How does an antibody hold a surface where nonpolar side chains lie among charges and amides? This site on a bacterial DUF433 domain-containing protein, made of helices and a short loop, asks a binder to bury the greasy parts without stranding their polar neighbours. All structures and binding effects described here come from computed models of the complex, not from measurements.

The target sequence: MTLASNEQTAIIRTERGLTIAGTRITLYDVMDYVTAQYSPKFIQGLFDLTEEQINAALAYIEAHRADVEAEYQQVLKEAEELRQYYEEQNRERVARIAAKPPKPGTEAIRAKLEAEKAKLASRAGIF

The starting antibody Fv: VH: QVQLVQSGAEVKKPGASVKVSCKAFGYTFTSYGIHWVRQAPGQGLEWVGWINPDSGDTNYAQKFQGRVTMTRDTSISTAYMELSRLRSDDTAVYYCARLSAFIPQSHIWGQGTMVTVSS VL: DIQMTQSPSSVSASVGDRVTIACRASESIAGLLNWYQQRPGKAPQLLIYATSRLQSGVPSRFSGSGSGTDFTLTINSLQPEDFATYYCQQVWGKSLTFGGGTKLEIK

Predicted structure:
């Protein structure tokens, strides 16, 4: 019942691509979890979506799977290109900083940043 | 042709373990989860658990937590379910299946593996 | 785990009859409910997904309905090949639980 009736009006195209109306959540954000086979209940809770919103998103994906998958793969490709660009720019900066002792008082911030960088790299390799 | 082919029937004694295999053909193994479902003789279907073949992540029904282990070998497109500390009420046909909340037209069941646990 | 309660456990009906099978979830499952048909000695086959959508190749005499926690499978104009056991399954939560089954016997 709920899956079909709101599909066309609840999913809109924005500059970020296919988007759940009234949110900043794209169908590609949802696809991260669909392809990893998380439950609909988990995805609903993760994005704080209404039942109507998550069902419209899933129904749209089911009805347009090939097109959504193609767009999703392009989003992943662009994200990987951006990650590689920043890693290339950052290698020169990190090498320069690594050749100098850390400034006093930055140790906690640097540790946090390295931890976040490692988490992002690990998550990219999973998906 | 898309199919799931399971290992042959097993006869085990109580306290032993059994490991059932499920080989996938005709599709990208890592793109779809593998579910395990069992059915005791004359009884209903019981969901045992699931594995994501890409990540190796698993989720088991509470009843089987601590006794079941699901693994896979992506190089041969094969999923495994191992059930330990067997008892007579574990006697059942064990199915592997491709079940999806989002892609229902891709539902595929293996032929089933009879596991008999007898003293 | 979300509990699925299916009723009746069995039903006898004649060819041409209308049969209704009920399935109830312990919490709302947002309409993500499958119906399976299982013939003796065979693996289950999907009939209906998302409460009311028929799988390819399923005859139109099968229909599904419901919302929230309460769902039904209806078989209109029962045929001899429809005798089987029927299962509902929720696919909303992380554990994909089945109902207890309904055995349909044709007289």
């Amino acid at each position: 019942m709920t899956l079909a009736s709101n599909e066309q009006t609840a999913i809109i195209r924005t500059e970020r691509g296919l988007t759940i109306a009234g949110t900043r959540i794209t169908l590609y954000d949802v696809m991260d979890y669909v392809t990893a086979q998380y439950s609909p209940k988990f995805i609903q809770g993760l994005f704080d979506l209404t039942e109507e919103q998550i069902n419209a998103a899933l129904a749209y994906i089911e009805a347009h799977r090939a097109d959504v998958e193609a767009e999703y793969q392009q989003v992943l490709k662009e994200a990987e290109e951006l990650r590689q660009y920043y890693e290339e720019q950052n290698r020169e900066r990190v090498a320069r900083i690594a050749a100098k002792p850390p400034k006093p008082g930055t140790e906690a911030i640097r540790a946090k940043l390295e931890a976040e960088k490692a988490k992002l790299a690990s998550r990219a390799g999973i998906f | 042709q898309v199919q799931l082919v399971q290992s042959g029937a097993e006869v085990k004694k109580p306290g032993a373990s059994v490991k059932v295999s499920c080989k996938a053909f005709g599709y990208t193994f890592t793109s779809y989860g593998i579910h395990w479902v069992r059915q005791a003789p004359g009884q209903g279907l019981e969901w045992v658990g699931w594995i994501n073949p890409d990540s190796g992540d698993t989720n088991y029904a509470q009843k089987f937590q601590g006794r079941v282990t699901m693994t896979r070998d992506t190089s041969i497109s094969t999923a495994y379910m191992e059930l330990s500390r067997l008892r007579s009420d574990d006697t059942a046909v064990y199915y592997c299946a491709r079940l999806s909340a989002f892609i229902p037209q891709s539902h595929i069941w293996g032929q089933g593996t009879m596991v008999t646990v007898s003293s | 785990d979300i509990q699925m309660t299916q009723s009746p456990s069995s039903v006898s009906a004649s060819v041409g009859d209308r049969v209704t099978i009920a399935c109830r979830a312990s919490e709302s499952i947002a309409g993500l409910l499958n119906w399976y048909q299982q013939r003796p000695g065979k693996a289950p086959q999907l009939l209906i997904y998302a409460t009311s959508r028929l799988q390819s190749g399923v005859p139109s005499r099968f229909s599904g309905s419901g919302s929230g926690t309460d769902f039904t499978l209806t078989i209109n104009s029962l045929q001899p090949e429809d005798f089987a056991t029927y299962y509902c399954q929720q696919v909303w939560g992380k554990s994909l639980t089945f109902g207890g089954g309904t055995k349909l016997e044709i007289k």

H: and L: mark the antibody's heavy and light chains, and unprefixed residues belong to the target. Numbering is sequential along each chain. Each variant is built on the template, the best design so far.

Would H:Ile103Trp with L:Ala30Arg count as affinity maturation? H:Ile103, in CDR-H3, rests against Arg65, while L:Ala30, in CDR-L1, contacts Glu51 and hydrogen-bonds to Asn55 through its backbone. No, predicted affinity erodes sharply. No reliable binding pose emerges, so crowding by either larger side chain is only a guess.

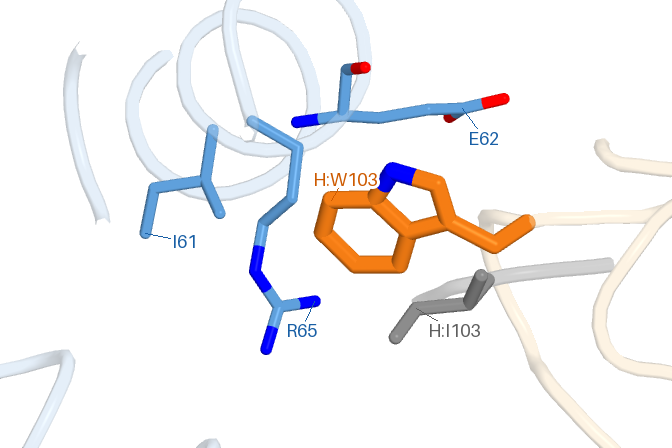
H:Ile103Trp overlaid near Ile61, Glu62 and Arg65, with the old side chain gray, the new one orange and target residues blue. Throughout, dashed lines are the polar contacts of just the one model drawn; the description keeps to bonds found in a majority of the models.

Does a variant with L:Leu32Phe and L:Ser52Val bind less or more avidly? L:Leu32, in CDR-L1, touches Pro40, and L:Ser52, in CDR-L2, has no lasting target contact. More avidly, the models say, and it becomes the template. The phenyl ring reaches both Pro40 and Leu58, while H:Phe102 adds Ile43 and H:Gln105 hydrogen-bonds to Glu62. Better nonpolar coverage is a plausible reason, though the valine could contribute indirectly.

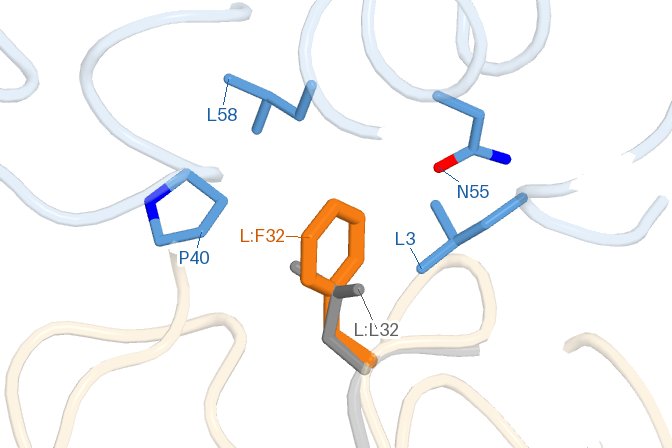
L:Leu32Phe beside Pro40, Asn55 and Leu58.

True or false: H:Tyr32Gln with L:Ala30Tyr would cost some binding? H:Tyr32, in CDR-H1, grazes Gln37, and L:Ala30 meets Glu51 and Asn55. True, predicted binding is lost. The glutamine hydrogen-bonds to Gln37 and the new tyrosine to Glu51, but the antibody shifts and the backbone bond to Asn55 disappears. The new bonds may not repay that disruption.

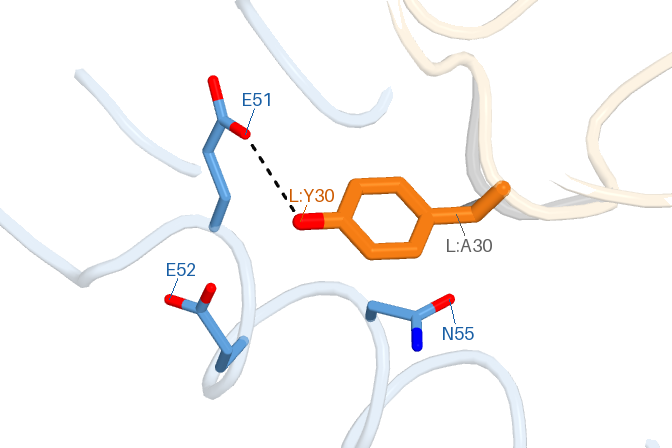
L:Ala30Tyr beside Glu51, Glu52 and Asn55.

Would H:Gly33Leu strengthen the grip? This CDR-H1 glycine hydrogen-bonds to Gln37 through its backbone. Yes, modelled binding strengthens, and the leucine is carried forward. In a shifted pose, it lies against Tyr38 and forms a backbone-to-backbone bond with Ala36. H:Trp50 gains Tyr38 and Phe42, and H:Asn52 switches its hydrogen bond from Ala36 to Tyr38. A closer fit around the loop seems to outweigh losses such as the bond to Glu62.

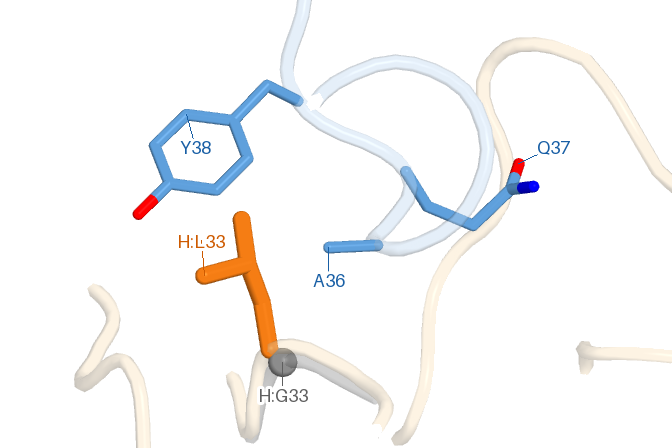
H:Gly33Leu beside Ala36, Gln37 and Tyr38.

Would H:Leu33Gly, H:Ile103Thr and L:Val91Leu together mature affinity? H:Leu33 holds Ala36 and Tyr38, H:Ile103 now engages Gln37, and L:Val91, in CDR-L3, brushes Ser39 and Pro40. No, computed affinity erodes. The antibody sits differently, with the glycine bonding to Gln37, the threonine skimming Glu62 and the new leucine skimming Pro40. Undoing the helpful H:Leu33 probably explains part of the decline.

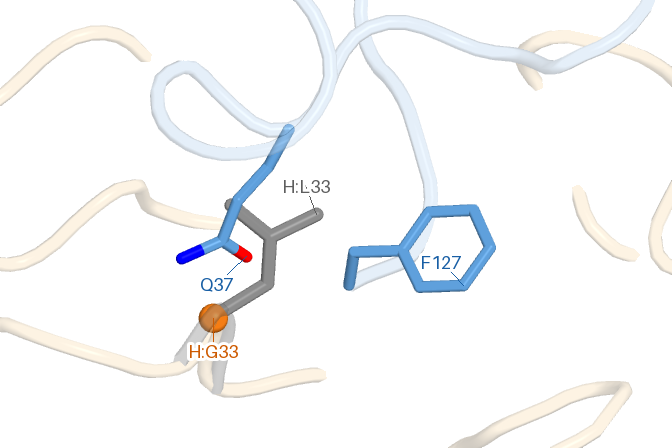
H:Leu33Gly with Gln37 and Phe127.

Is binding less or more avid with H:Ser31Lys, H:Asn59Val and L:Lys94Met? H:Ser31 lightly touches Thr35 and Ala36, H:Asn59 contacts Phe42, and L:Lys94 lies against Lys41 and Phe42. Less avid, by prediction. All three replacements keep those partners, so their own contacts do not explain the result. Elsewhere, H:Ser100 loses a hydrogen bond to Gln37 and H:Phe102 loses Ile43.

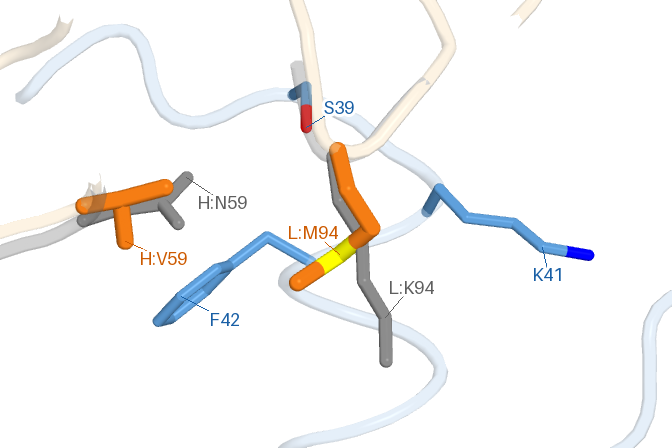
L:Lys94Met and H:Asn59Val near Ser39, Lys41 and Phe42.

True or false: H:Asn52Gln, H:Phe102Lys and L:Phe32Leu would sacrifice binding? H:Asn52, in CDR-H2, bonds to Tyr38, and L:Phe32 touches Pro40. H:Phe102, in CDR-H3, nestles among Val34, Gln37, Pro40, Ile43 and Leu58. True, modelled binding falls. The leucine keeps Pro40, the glutamine touches Tyr38 without a hydrogen bond, and the lysine exchanges the ring's contacts for a salt bridge to Glu62. That charge pair is probably poor compensation for so much nonpolar packing.

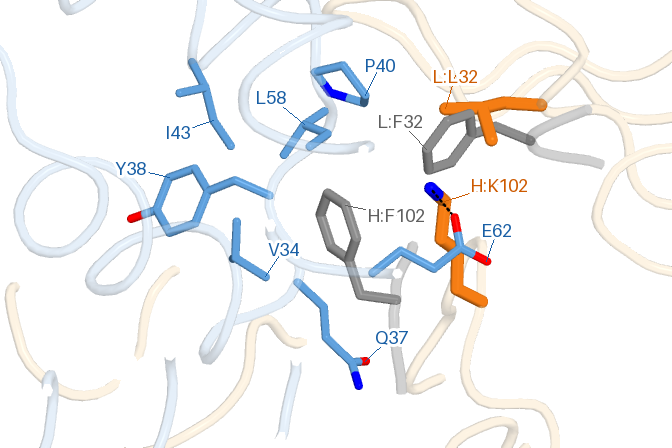
H:Phe102Lys and L:Phe32Leu among Val34, Pro40, Ile43, Leu58 and Glu62.

Would H:Tyr32Phe, L:Phe32Lys and L:Gly93Ala tighten the hold? H:Tyr32 skims Thr35 through Gln37, L:Phe32 rests on Pro40, and the L:Gly93 backbone bonds to Ser39. Yes, predicted binding strengthens, and all three enter the template. The lysine still contacts Pro40, presumably through its hydrocarbon stem, while the other two make only glancing contact.

The pose shifts: H:Ser31 gains a backbone bond to Gln37, H:Leu33 moves from Ala36 and Tyr38 onto Gln37, and H:Ala101 meets Pro40. This reseating may be the benefit, but no single substitution can take the credit.

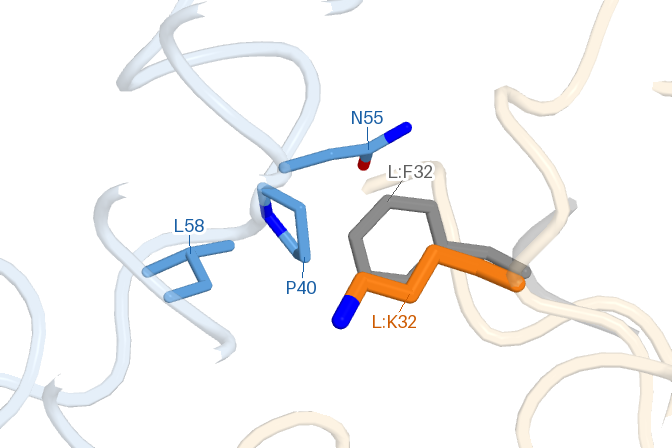
L:Phe32Lys beside Pro40, Asn55 and Leu58.

Do L:Ala30Val, L:Lys32Leu and L:Ala93Gly amount to affinity maturation? L:Ala30 holds Glu51 and Asn55, L:Lys32 contacts Pro40, and L:Ala93 grazes Ser39 and Lys41. No, expected affinity declines. The leucine keeps Pro40 and the glycine regains its Ser39 bond, but the valine only brushes Glu51 and Asn55. Its branched side chain may fit poorly, though the shifted pose also costs H:Ser31 and H:Leu33 their hold on Gln37.

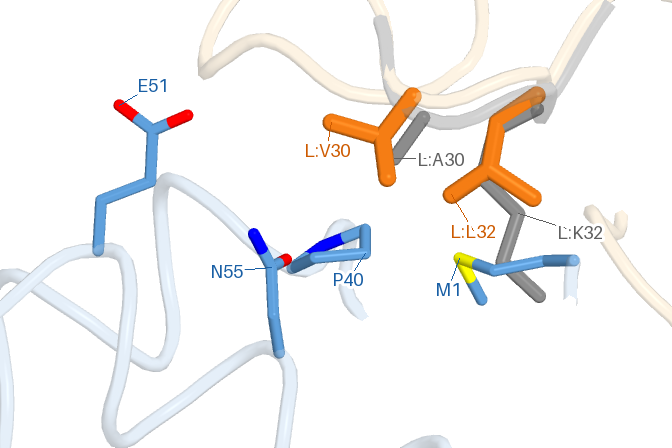
L:Ala30Val and L:Lys32Leu near Pro40, Glu51 and Asn55.

Does combining H:Ser31Gly, H:Phe102Met and L:Glu27Tyr make binding less or more avid? H:Ser31 bonds to Gln37, H:Phe102 covers the nonpolar patch, and L:Glu27, in CDR-L1, forms a salt bridge with Lys41. Far less avid in the models, which give no trustworthy pose. Giving up both a well-packed ring and a complementary charge is a likely cause.

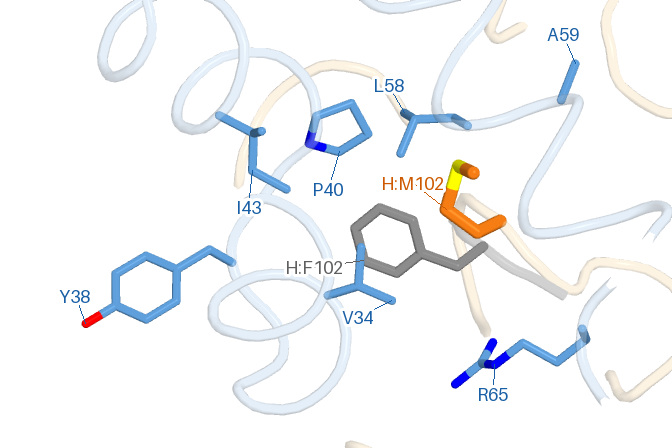
H:Phe102Met overlaid among Val34, Tyr38, Pro40, Ile43 and Leu58.

True or false: L:Lys94Leu would cost binding? In this template, the CDR-L3 lysine only brushes Ser39. True, much of the predicted binding is lost. The pose shifts, and the leucine finds no steady partner. So faint a contact cannot explain so large an effect; the lysine may matter for charge balance or loop shape.

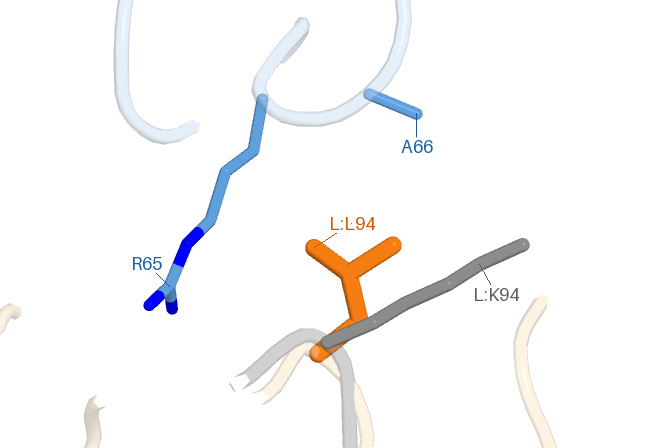
L:Lys94Leu with Arg65 and Ala66.

Would H:Leu33Gly, H:Phe102Lys and L:Ala30Val strengthen the grip? The outgoing residues contact Gln37, the nonpolar patch, and Glu51 and Asn55, respectively. No, the modelled grip weakens greatly, and no dependable pose remains. Each substitution has appeared in a weaker variant already, and together they probably disturb three separate footholds.

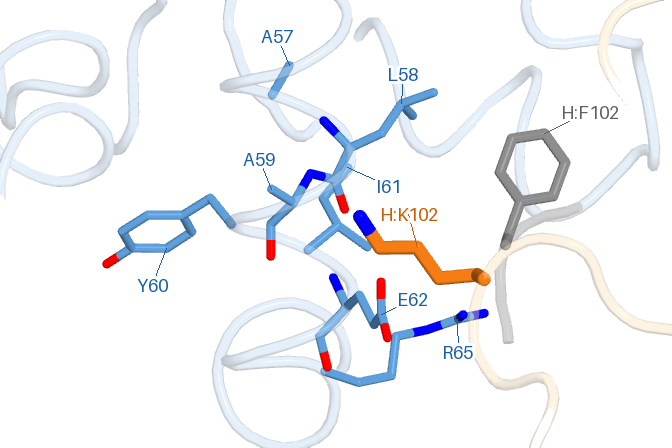
H:Phe102Lys overlaid near Leu58, Ile61, Glu62 and Arg65.

Would H:Phe32Leu with L:Ala30Gly mature affinity? H:Phe32 just reaches Gln37, while L:Ala30 still lies against Glu51 and bonds to Asn55. No, predicted affinity drops steeply, with no credible pose to inspect. Glycine removes a methyl group and may loosen CDR-L1, while the lost ring may have supported CDR-H1.

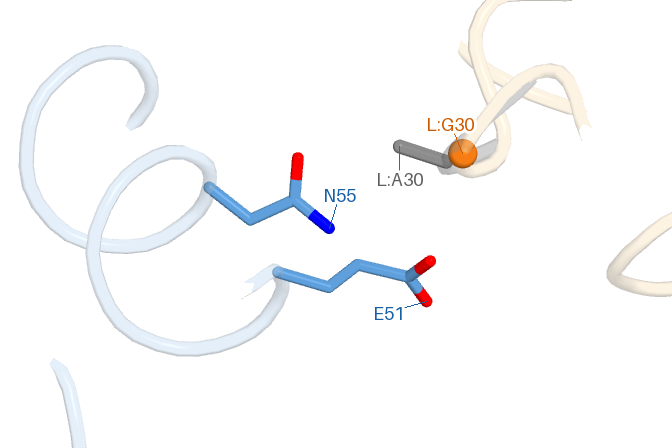
L:Ala30Gly overlaid beside Glu51 and Asn55.

Does a variant with H:Asn52Phe and L:Ser28Arg bind less or more avidly? H:Asn52 now hydrogen-bonds to the Ala36 backbone, and L:Ser28 to Glu51. Far less avidly, by prediction, and its placement is uncertain. A phenyl ring cannot replace the amide's hydrogen bond, and arginine may be too long for the serine's spot, despite a charge that suits Glu51.

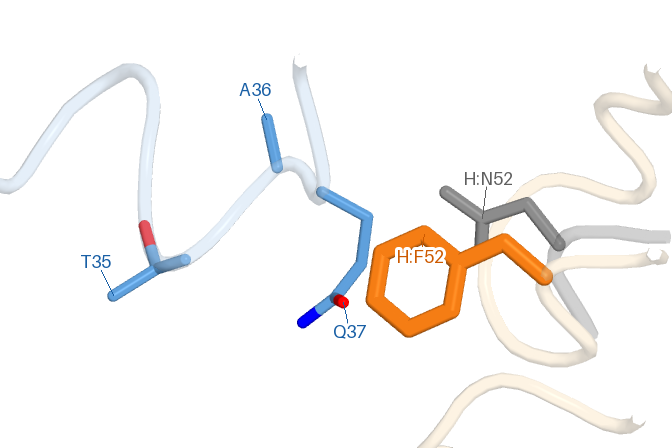
H:Asn52Phe overlaid beside Thr35, Ala36 and Gln37.

The best design overall carries H:Tyr32Phe, H:Gly33Leu, L:Leu32Lys, L:Ser52Val and L:Gly93Ala. It is predicted to bind far better than the start, with a confidently modelled interface.

Its sequence: VH: QVQLVQSGAEVKKPGASVKVSCKAFGYTFTSFLIHWVRQAPGQGLEWVGWINPDSGDTNYAQKFQGRVTMTRDTSISTAYMELSRLRSDDTAVYYCARLSAFIPQSHIWGQGTMVTVSS VL: DIQMTQSPSSVSASVGDRVTIACRASESIAGKLNWYQQRPGKAPQLLIYATVRLQSGVPSRFSGSGSGTDFTLTINSLQPEDFATYYCQQVWAKSLTFGGGTKLEIK

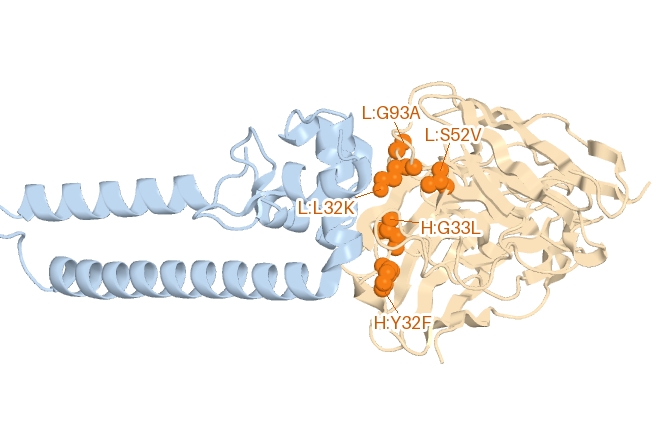
The final complex, with the target pale blue, the antibody pale orange and side chains that differ from the start as orange spheres.

For this target, the predictions favor an aromatic centre edged by polar contacts. H:Phe102 covers Val34, Tyr38, Pro40, Ile43 and Leu58, while L:Trp92, never varied, spans Pro40, Lys41, Gln44 and Ile54. H:Ala101 and L:Lys32 add packing around Pro40.

Near the target's loop, they favor leucine over glycine at H:33, with hydrogen bonds from H:Asn52 to Ala36 and from the H:Ser31 backbone to Gln37. On the light chain, they favor acidic L:Glu27 opposite Lys41, small L:Ser28 and L:Ala30 beside Glu51, and lysine at L:94.

The clearest substitution to avoid is L:Lys94Leu, which was tested alone. Evidence from combined substitutions also argues against removing the ring at H:102, enlarging H:Asn52, or making L:Ala30 either larger or smaller.